# Side-chain swaps in a minibinder against a nucleotidyltransferase domain protein

The target is the polymerase beta nucleotidyltransferase domain-containing protein from Latescibacteria bacterium.

Target sequence: MFETDVLDRALKARRGQRNRERVALIDHVASALRVCREKYGVREAFIVGSLIFPHRWDHKSDVDVAIGGASNHILDVMKVVEDVVERDVDVIDLDLHMSADRFRKKGMKIYG

Starting minibinder: MEEKLRKLGKELAKLGISPSVIIIFQNTIREAYSKGMPLETFKYYTRRIGVMSASGPPEILERALQKVFKAYEEAINA

In silico complex, binder last:
Amino acid sequence: MFETDVLDRALKARRGQRNRERVALIDHVASALRVCREKYGVREAFIVGSLIFPHRWDHKSDVDVAIGGASNHILDVMKVVEDVVERDVDVIDLDLHMSADRFRKKGMKIYG
Amino acid sequence: MEEKLRKLGKELAKLGISPSVIIIFQNTIREAYSKGMPLETFKYYTRRIGVMSASGPPEILERALQKVFKAYEEAINA
């Protein structure tokens, strides 16, 4: 029973650390998206994909964001967010994507 | 520049690229051109955008990307 209890505590600690890392990354991405609002007039922004789901995310996961009102600034938004999180960022254009409503419904809204 | 983008759009449509993806590539060219983006940097980001935006056979996307890259190269060398 000692070995089971030790393993359980270690697994809980590992999951807690991963979740704190995930939440910190969400905060950094949200801050970058707010910069994009001010610089490029992005009208709506969401974080999507594995980052918003604790059990699907790990430190190697891509960052996915979805934005509206900024079809001429996709590269700008990619660069701003990538500079903050230091990893590749996929940007979904909600004005043009066929599944835009799904992203709005399932995503974590940052503004808009 | 807009005539060049219009011609590209027709070429991409002949490959079966959807109208929304054609617009995405045209916007990407406009944005990159306005920033003076070097060709190899343009290819890198545009490929990523194409992969995340387009559906369909990878071979068709690759042919589309080569046309997009050529259009950008011609625009920056004009």

All structures and outcomes here are computed rather than measured, with each effect judged by comparing predicted interfaces.

## Binder helices 2 and 3 around target Leu75

Problem: Binder Thr28 rests on target Leu75, while Ser20 and Asn27 graze target Leu96. What does p.Ser20Tyr/p.Asn27His/p.Thr28Trp do?

Solution: This variant is predicted to bind far more weakly than the parent, meaning the best design so far. No reliable binding arrangement emerges, perhaps because the larger rings crowd the interface.

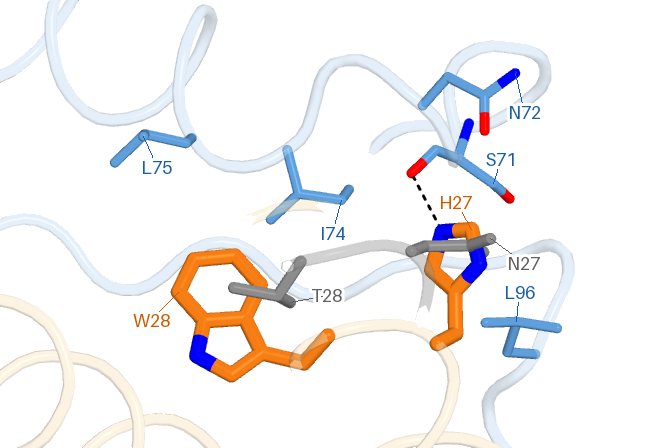
Swaps p.Asn27His/p.Thr28Trp near target Ser71, Asn72, Leu75 and Leu96, with old side chains gray, new ones orange and target residues blue. Dashes in these pictures mark polar contacts in a single prediction; the text goes by what most predictions agree on, which may be fewer bonds.

Problem: Binder Arg48 forms salt bridges with target Glu82 and Asp88, and Ile49 lies against target Leu75 and Met78. How does p.Arg48His/p.Ile49Tyr fare?

Solution: The pair is predicted to be severely damaging, leaving the binder's placement uncertain. Lost charge at 48 or added bulk at 49 could be responsible.

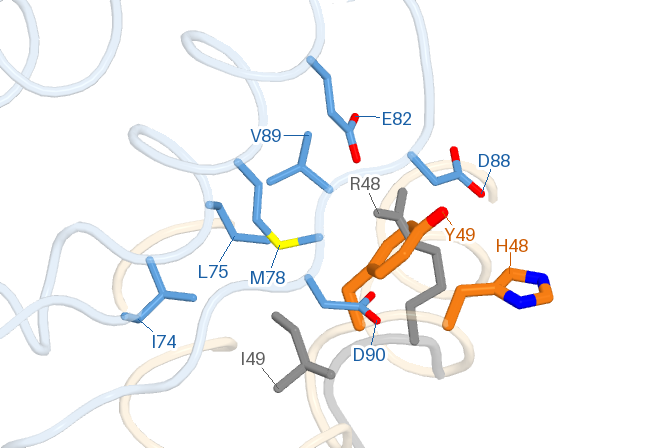
Swaps p.Arg48His/p.Ile49Tyr overlaid on the parent's pose, near target Leu75, Met78, Glu82 and Asp88.

Problem: Binder Tyr45 covers target Leu75 and Met78. What happens with p.Tyr45Asn?

Solution: The swap is predicted to destabilize the complex greatly. There is no trustworthy structure to inspect, but asparagine is probably too short and polar for this hydrophobic patch.

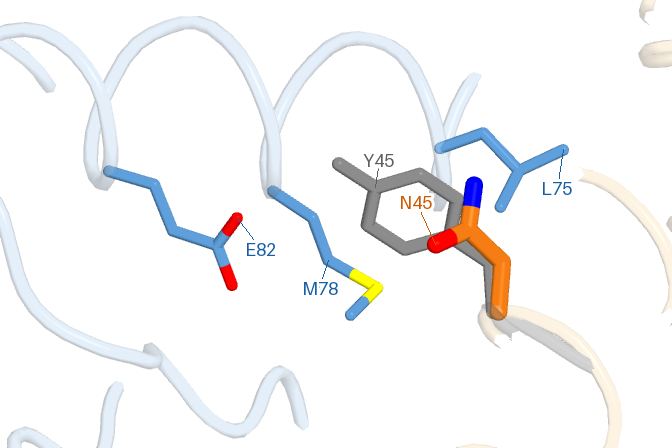
Swap p.Tyr45Asn overlaid on the parent's pose, beside target Leu75, Met78 and Glu82.

## The target's acidic side chains

Problem: Binder Lys35 pairs with target Asp76, as Arg48 does with target Glu82 and Asp88. What follows from p.Lys35Pro/p.Arg48Met?

Solution: Much weaker binding is predicted, with no dependable pose. Both positive charges disappear, and proline may also distort helix 2.

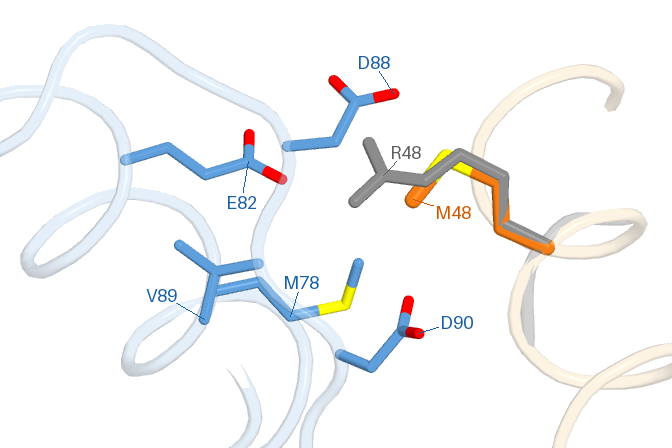
Swap p.Arg48Met overlaid on the parent's pose, near target Glu82 and Asp88.

Problem: Besides its salt bridges, binder Arg48 hydrogen-bonds to the backbone of target Val89. How does p.Arg48Lys compare?

Solution: It is predicted to be highly damaging, and the binder cannot be placed with confidence. Charge alone seems insufficient: arginine's longer reach and forked tip probably let it engage more partners.

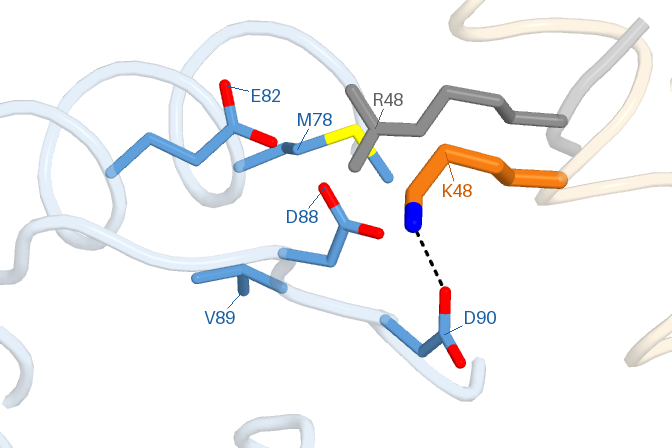
Swap p.Arg48Lys near target Glu82, Asp88 and Val89.

Problem: Binder Glu31 hydrogen-bonds to the target backbone from His73 to Asp76, Ala32 brushes target Leu75, and Lys35 pairs with target Asp76. What about p.Glu31Arg/p.Ala32Pro/p.Lys35Phe?

Solution: Together these are predicted to destabilize the complex sharply, leaving its geometry unresolved. Disrupted backbone bonds, a proline within the helix and a missing salt bridge are all plausible causes.

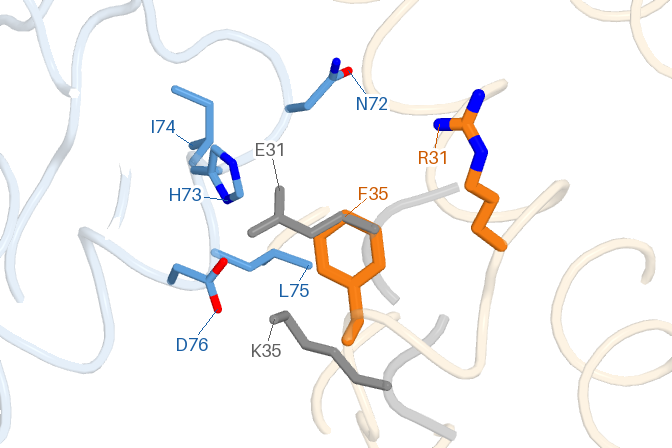
Swaps p.Glu31Arg/p.Lys35Phe overlaid on the parent's pose, along target Asn72 to Asp76.

Problem: Binder Lys35 and Arg48 both meet target carboxylates. What is the effect of p.Lys35Asn/p.Arg48Phe?

Solution: The variant is predicted to bind much more weakly and finds no convincing fit. Neutral replacements presumably leave those acids without charged partners.

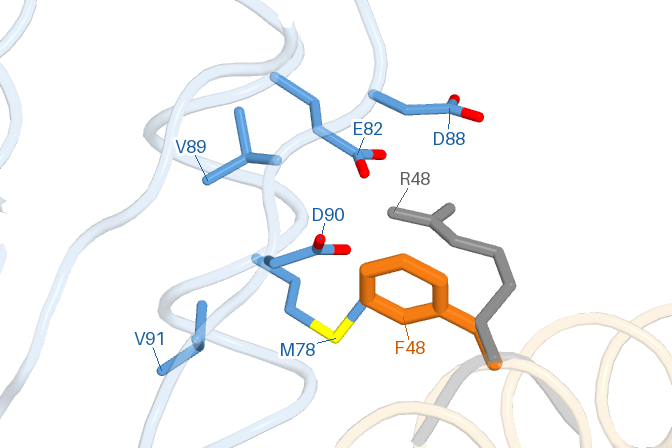
Swap p.Arg48Phe overlaid on the parent's pose, near target Glu82, Asp88 and Asp90.

Problem: Binder Lys35 reaches target Asp76, whereas binder Val51 has no consistent target contact. What does p.Lys35Ala/p.Val51Glu bring?

Solution: It is predicted to be very damaging, with no reliable docking. A more negative binder may suit this acidic surface poorly, though the swaps' separate effects are unknown.

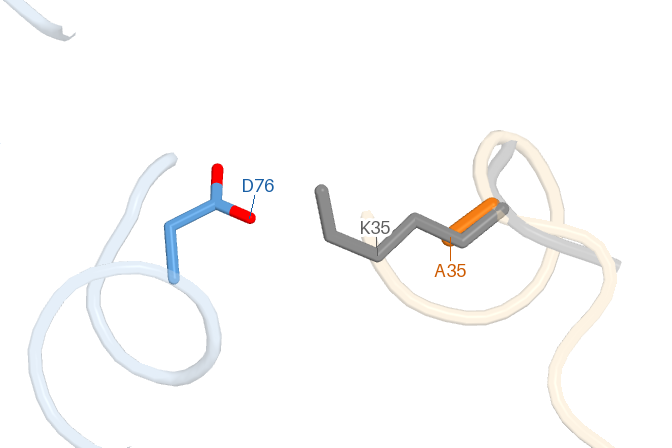
Swap p.Lys35Ala overlaid on the parent's pose, opposite target Asp76.

## The loop at target Leu96

Problem: Binder Ile23 leans on target Leu96. Does p.Ile23Leu change anything?

Solution: The swap is predicted to be tolerated, with binding essentially unchanged, and is not carried forward. Leu23 touches the same residue, probably because it offers similar hydrophobic bulk.

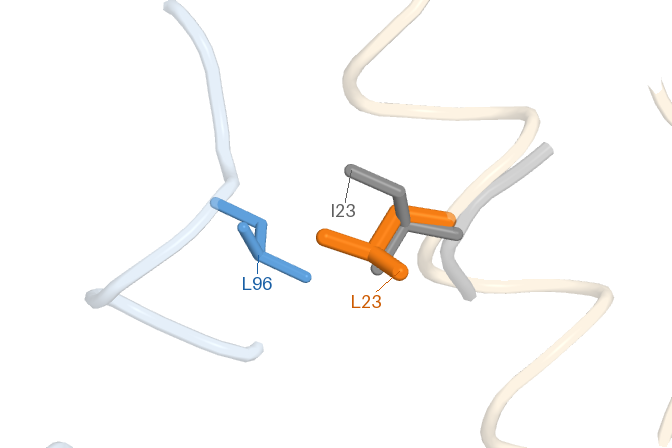
Swap p.Ile23Leu beside target Leu96.

Problem: Binder Ser20 only skims target Leu96, and Met37, in a binder loop, sits against target Leu75. How does p.Ser20Asn/p.Met37Leu fare?

Solution: This variant is predicted to bind far more tightly and becomes the parent. Asn20 nestles against target Leu96 and hydrogen-bonds to its backbone, while Leu37 hardly reaches Leu75. The backbone of binder Met52 also gains a hydrogen bond to target His97. Better anchoring of this target loop may explain the gain, but neither swap is tested alone.

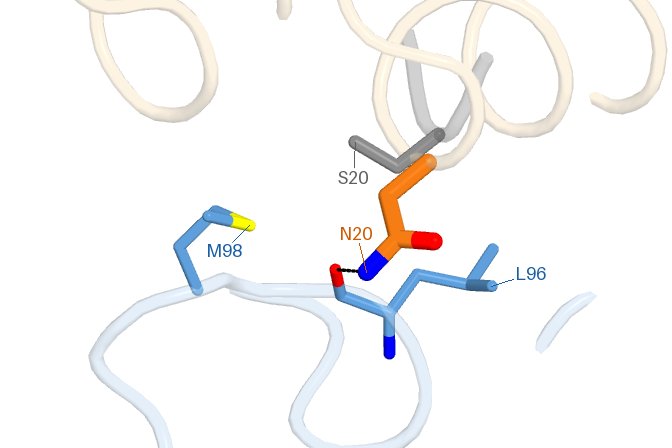
Swap p.Ser20Asn near target Leu96 and Met98.

Problem: Binder Ile24 also contacts target Leu96. What happens with p.Ile24Trp?

Solution: It is predicted to destabilize the complex severely, and no credible pose remains. The indole ring is probably too large for this spot.

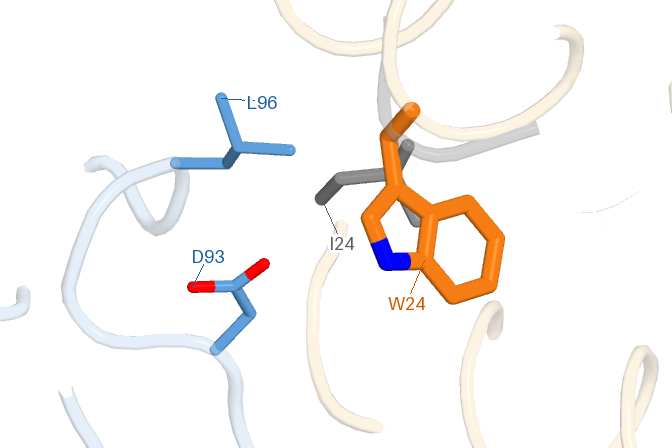
Swap p.Ile24Trp near target Asp93 and Leu96.

## Target Ser71 to Glu82 and the nearby strand

Problem: Binder Glu31 bonds to the target backbone close to the like-charged Asp76. Binder Tyr45 touches target Leu75 and Met78 and now hydrogen-bonds to Glu82, while binder Leu15 makes no lasting target contact. What does p.Leu15Met/p.Glu31Gln/p.Tyr45Lys do?

Solution: The combination is predicted to be advantageous and becomes the parent. Gln31 bonds to the backbone of target Ser71, Ile74 and Leu75, likely with less repulsion from Asp76. Lys45 keeps the hydrophobic contacts and forms a salt bridge with target Glu82, while Met15 stays uninvolved.

Nearby, binder Arg48 lets go of target Glu82 and Val89 but gains Asp62. Binder Tyr44 meets target Asp88, and Ile49 loses contact with target Ile74. No single swap can take the credit.

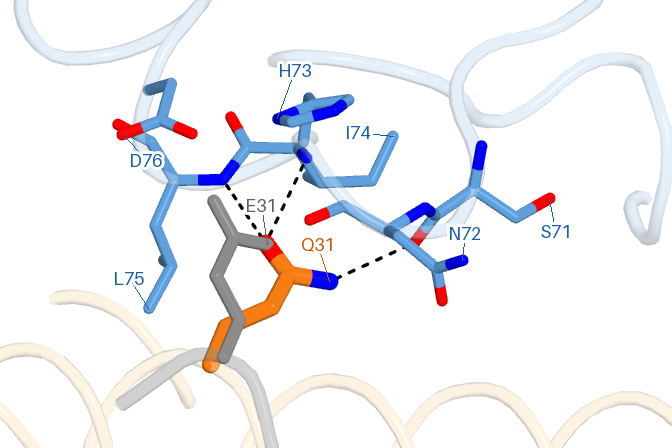
Swap p.Glu31Gln along target Ser71 to Asp76.

Problem: Binder Ile24 touches target Leu96, Lys35 pairs with target Asp76, and Arg48 now bridges target Asp62, Asp88 and Asp90. What about p.Ile24Leu/p.Lys35Tyr/p.Arg48Lys?

Solution: Binding is predicted to be far weaker. Leu24 keeps its contact and binder Ile49 regains target Ile74, but Tyr35 merely grazes Asp76 and Lys48 loses Asp88. The missing salt bridges are the likeliest cause.

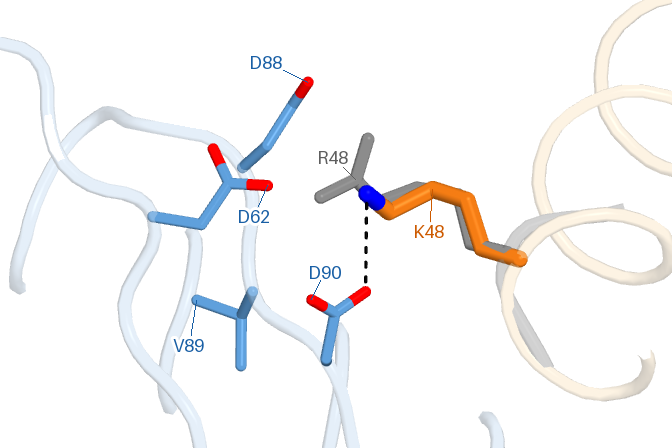
Swap p.Arg48Lys among target Asp62, Asp88 and Asp90.

Problem: Binder Asn27 lightly touches target Ser71, Asn72 and Leu96. What follows from p.Asn27Gln?

Solution: The swap is predicted to be strongly damaging. Gln27 retains only a faint contact with Ser71, and such small contact changes do not explain the loss.

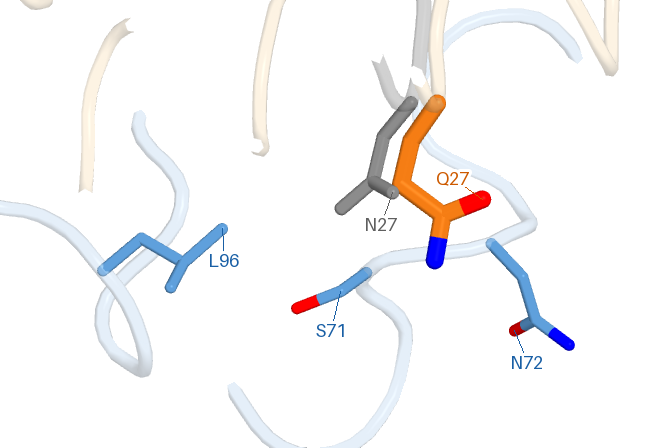
Swap p.Asn27Gln near target Ser71, Asn72 and Leu96.

Problem: Binder Gln31 lies along target Asn72 to Leu75, making hydrogen bonds to the target backbone. How does p.Gln31Ser compare?

Solution: The variant is predicted to bind much more weakly, with no well-defined placement. Serine is probably too short to reach that backbone.

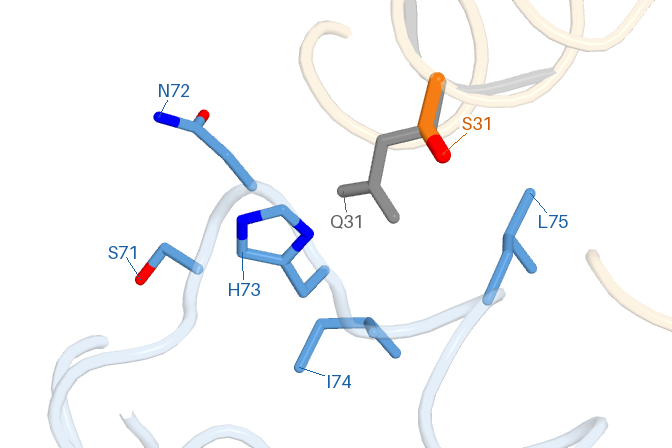
Swap p.Gln31Ser overlaid on the parent's pose, along target Ser71 to Leu75.

## Around target Ile92 and His97

Problem: Binder Ser53, on helix 3, makes glancing contact with target His97. What is the effect of p.Ser53His?

Solution: The swap is predicted to stabilize the complex and is kept. His53 settles against target Ile92 and His97 and hydrogen-bonds to the backbone of Asp93. Its ring apparently fills space that serine leaves open.

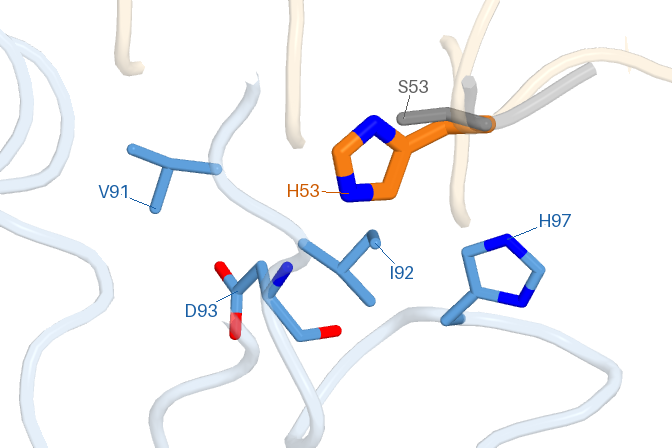
Swap p.Ser53His near target Ile92, Asp93 and His97.

## The whole interface

The best design carries p.Leu15Met/p.Ser20Asn/p.Glu31Gln/p.Met37Leu/p.Tyr45Lys/p.Ser53His and is predicted to bind far more tightly than the starting minibinder, through a confidently modelled interface.

Final sequence: MEEKLRKLGKELAKMGISPNVIIIFQNTIRQAYSKGLPLETFKYKTRRIGVMHASGPPEILERALQKVFKAYEEAINA

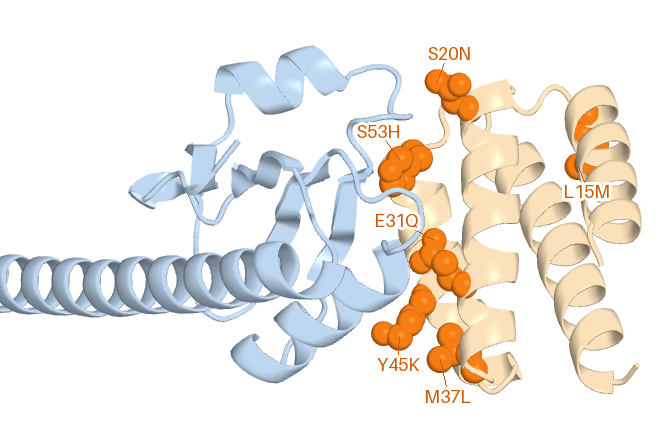
The final complex, with the target pale blue, the binder pale orange and side chains that differ from the start as orange spheres.

The predictions favor a binder that covers the target's hydrophobic patches and hydrogen-bonds to the exposed backbone beside them. Binder positions 23 and 24 suit medium aliphatic side chains against target Leu96, while Thr28, Lys45 and Ile49 together cover target Ile74, Leu75 and Met78. Binder Asn20, Gln31 and His53 supply polar groups that reach the target backbone, although only His53 shows its benefit as a single swap.

Opposite the target's acids, the predictions favor long, positive side chains: arginine in particular at 48, and, on evidence from combined swaps, lysine at 35 and 45. They argue against shortening 31 or 45, putting tryptophan at 24, or lengthening Asn27 to glutamine. Prolines and clusters of bulky rings in helix 2 also look risky, though they appear only alongside other swaps.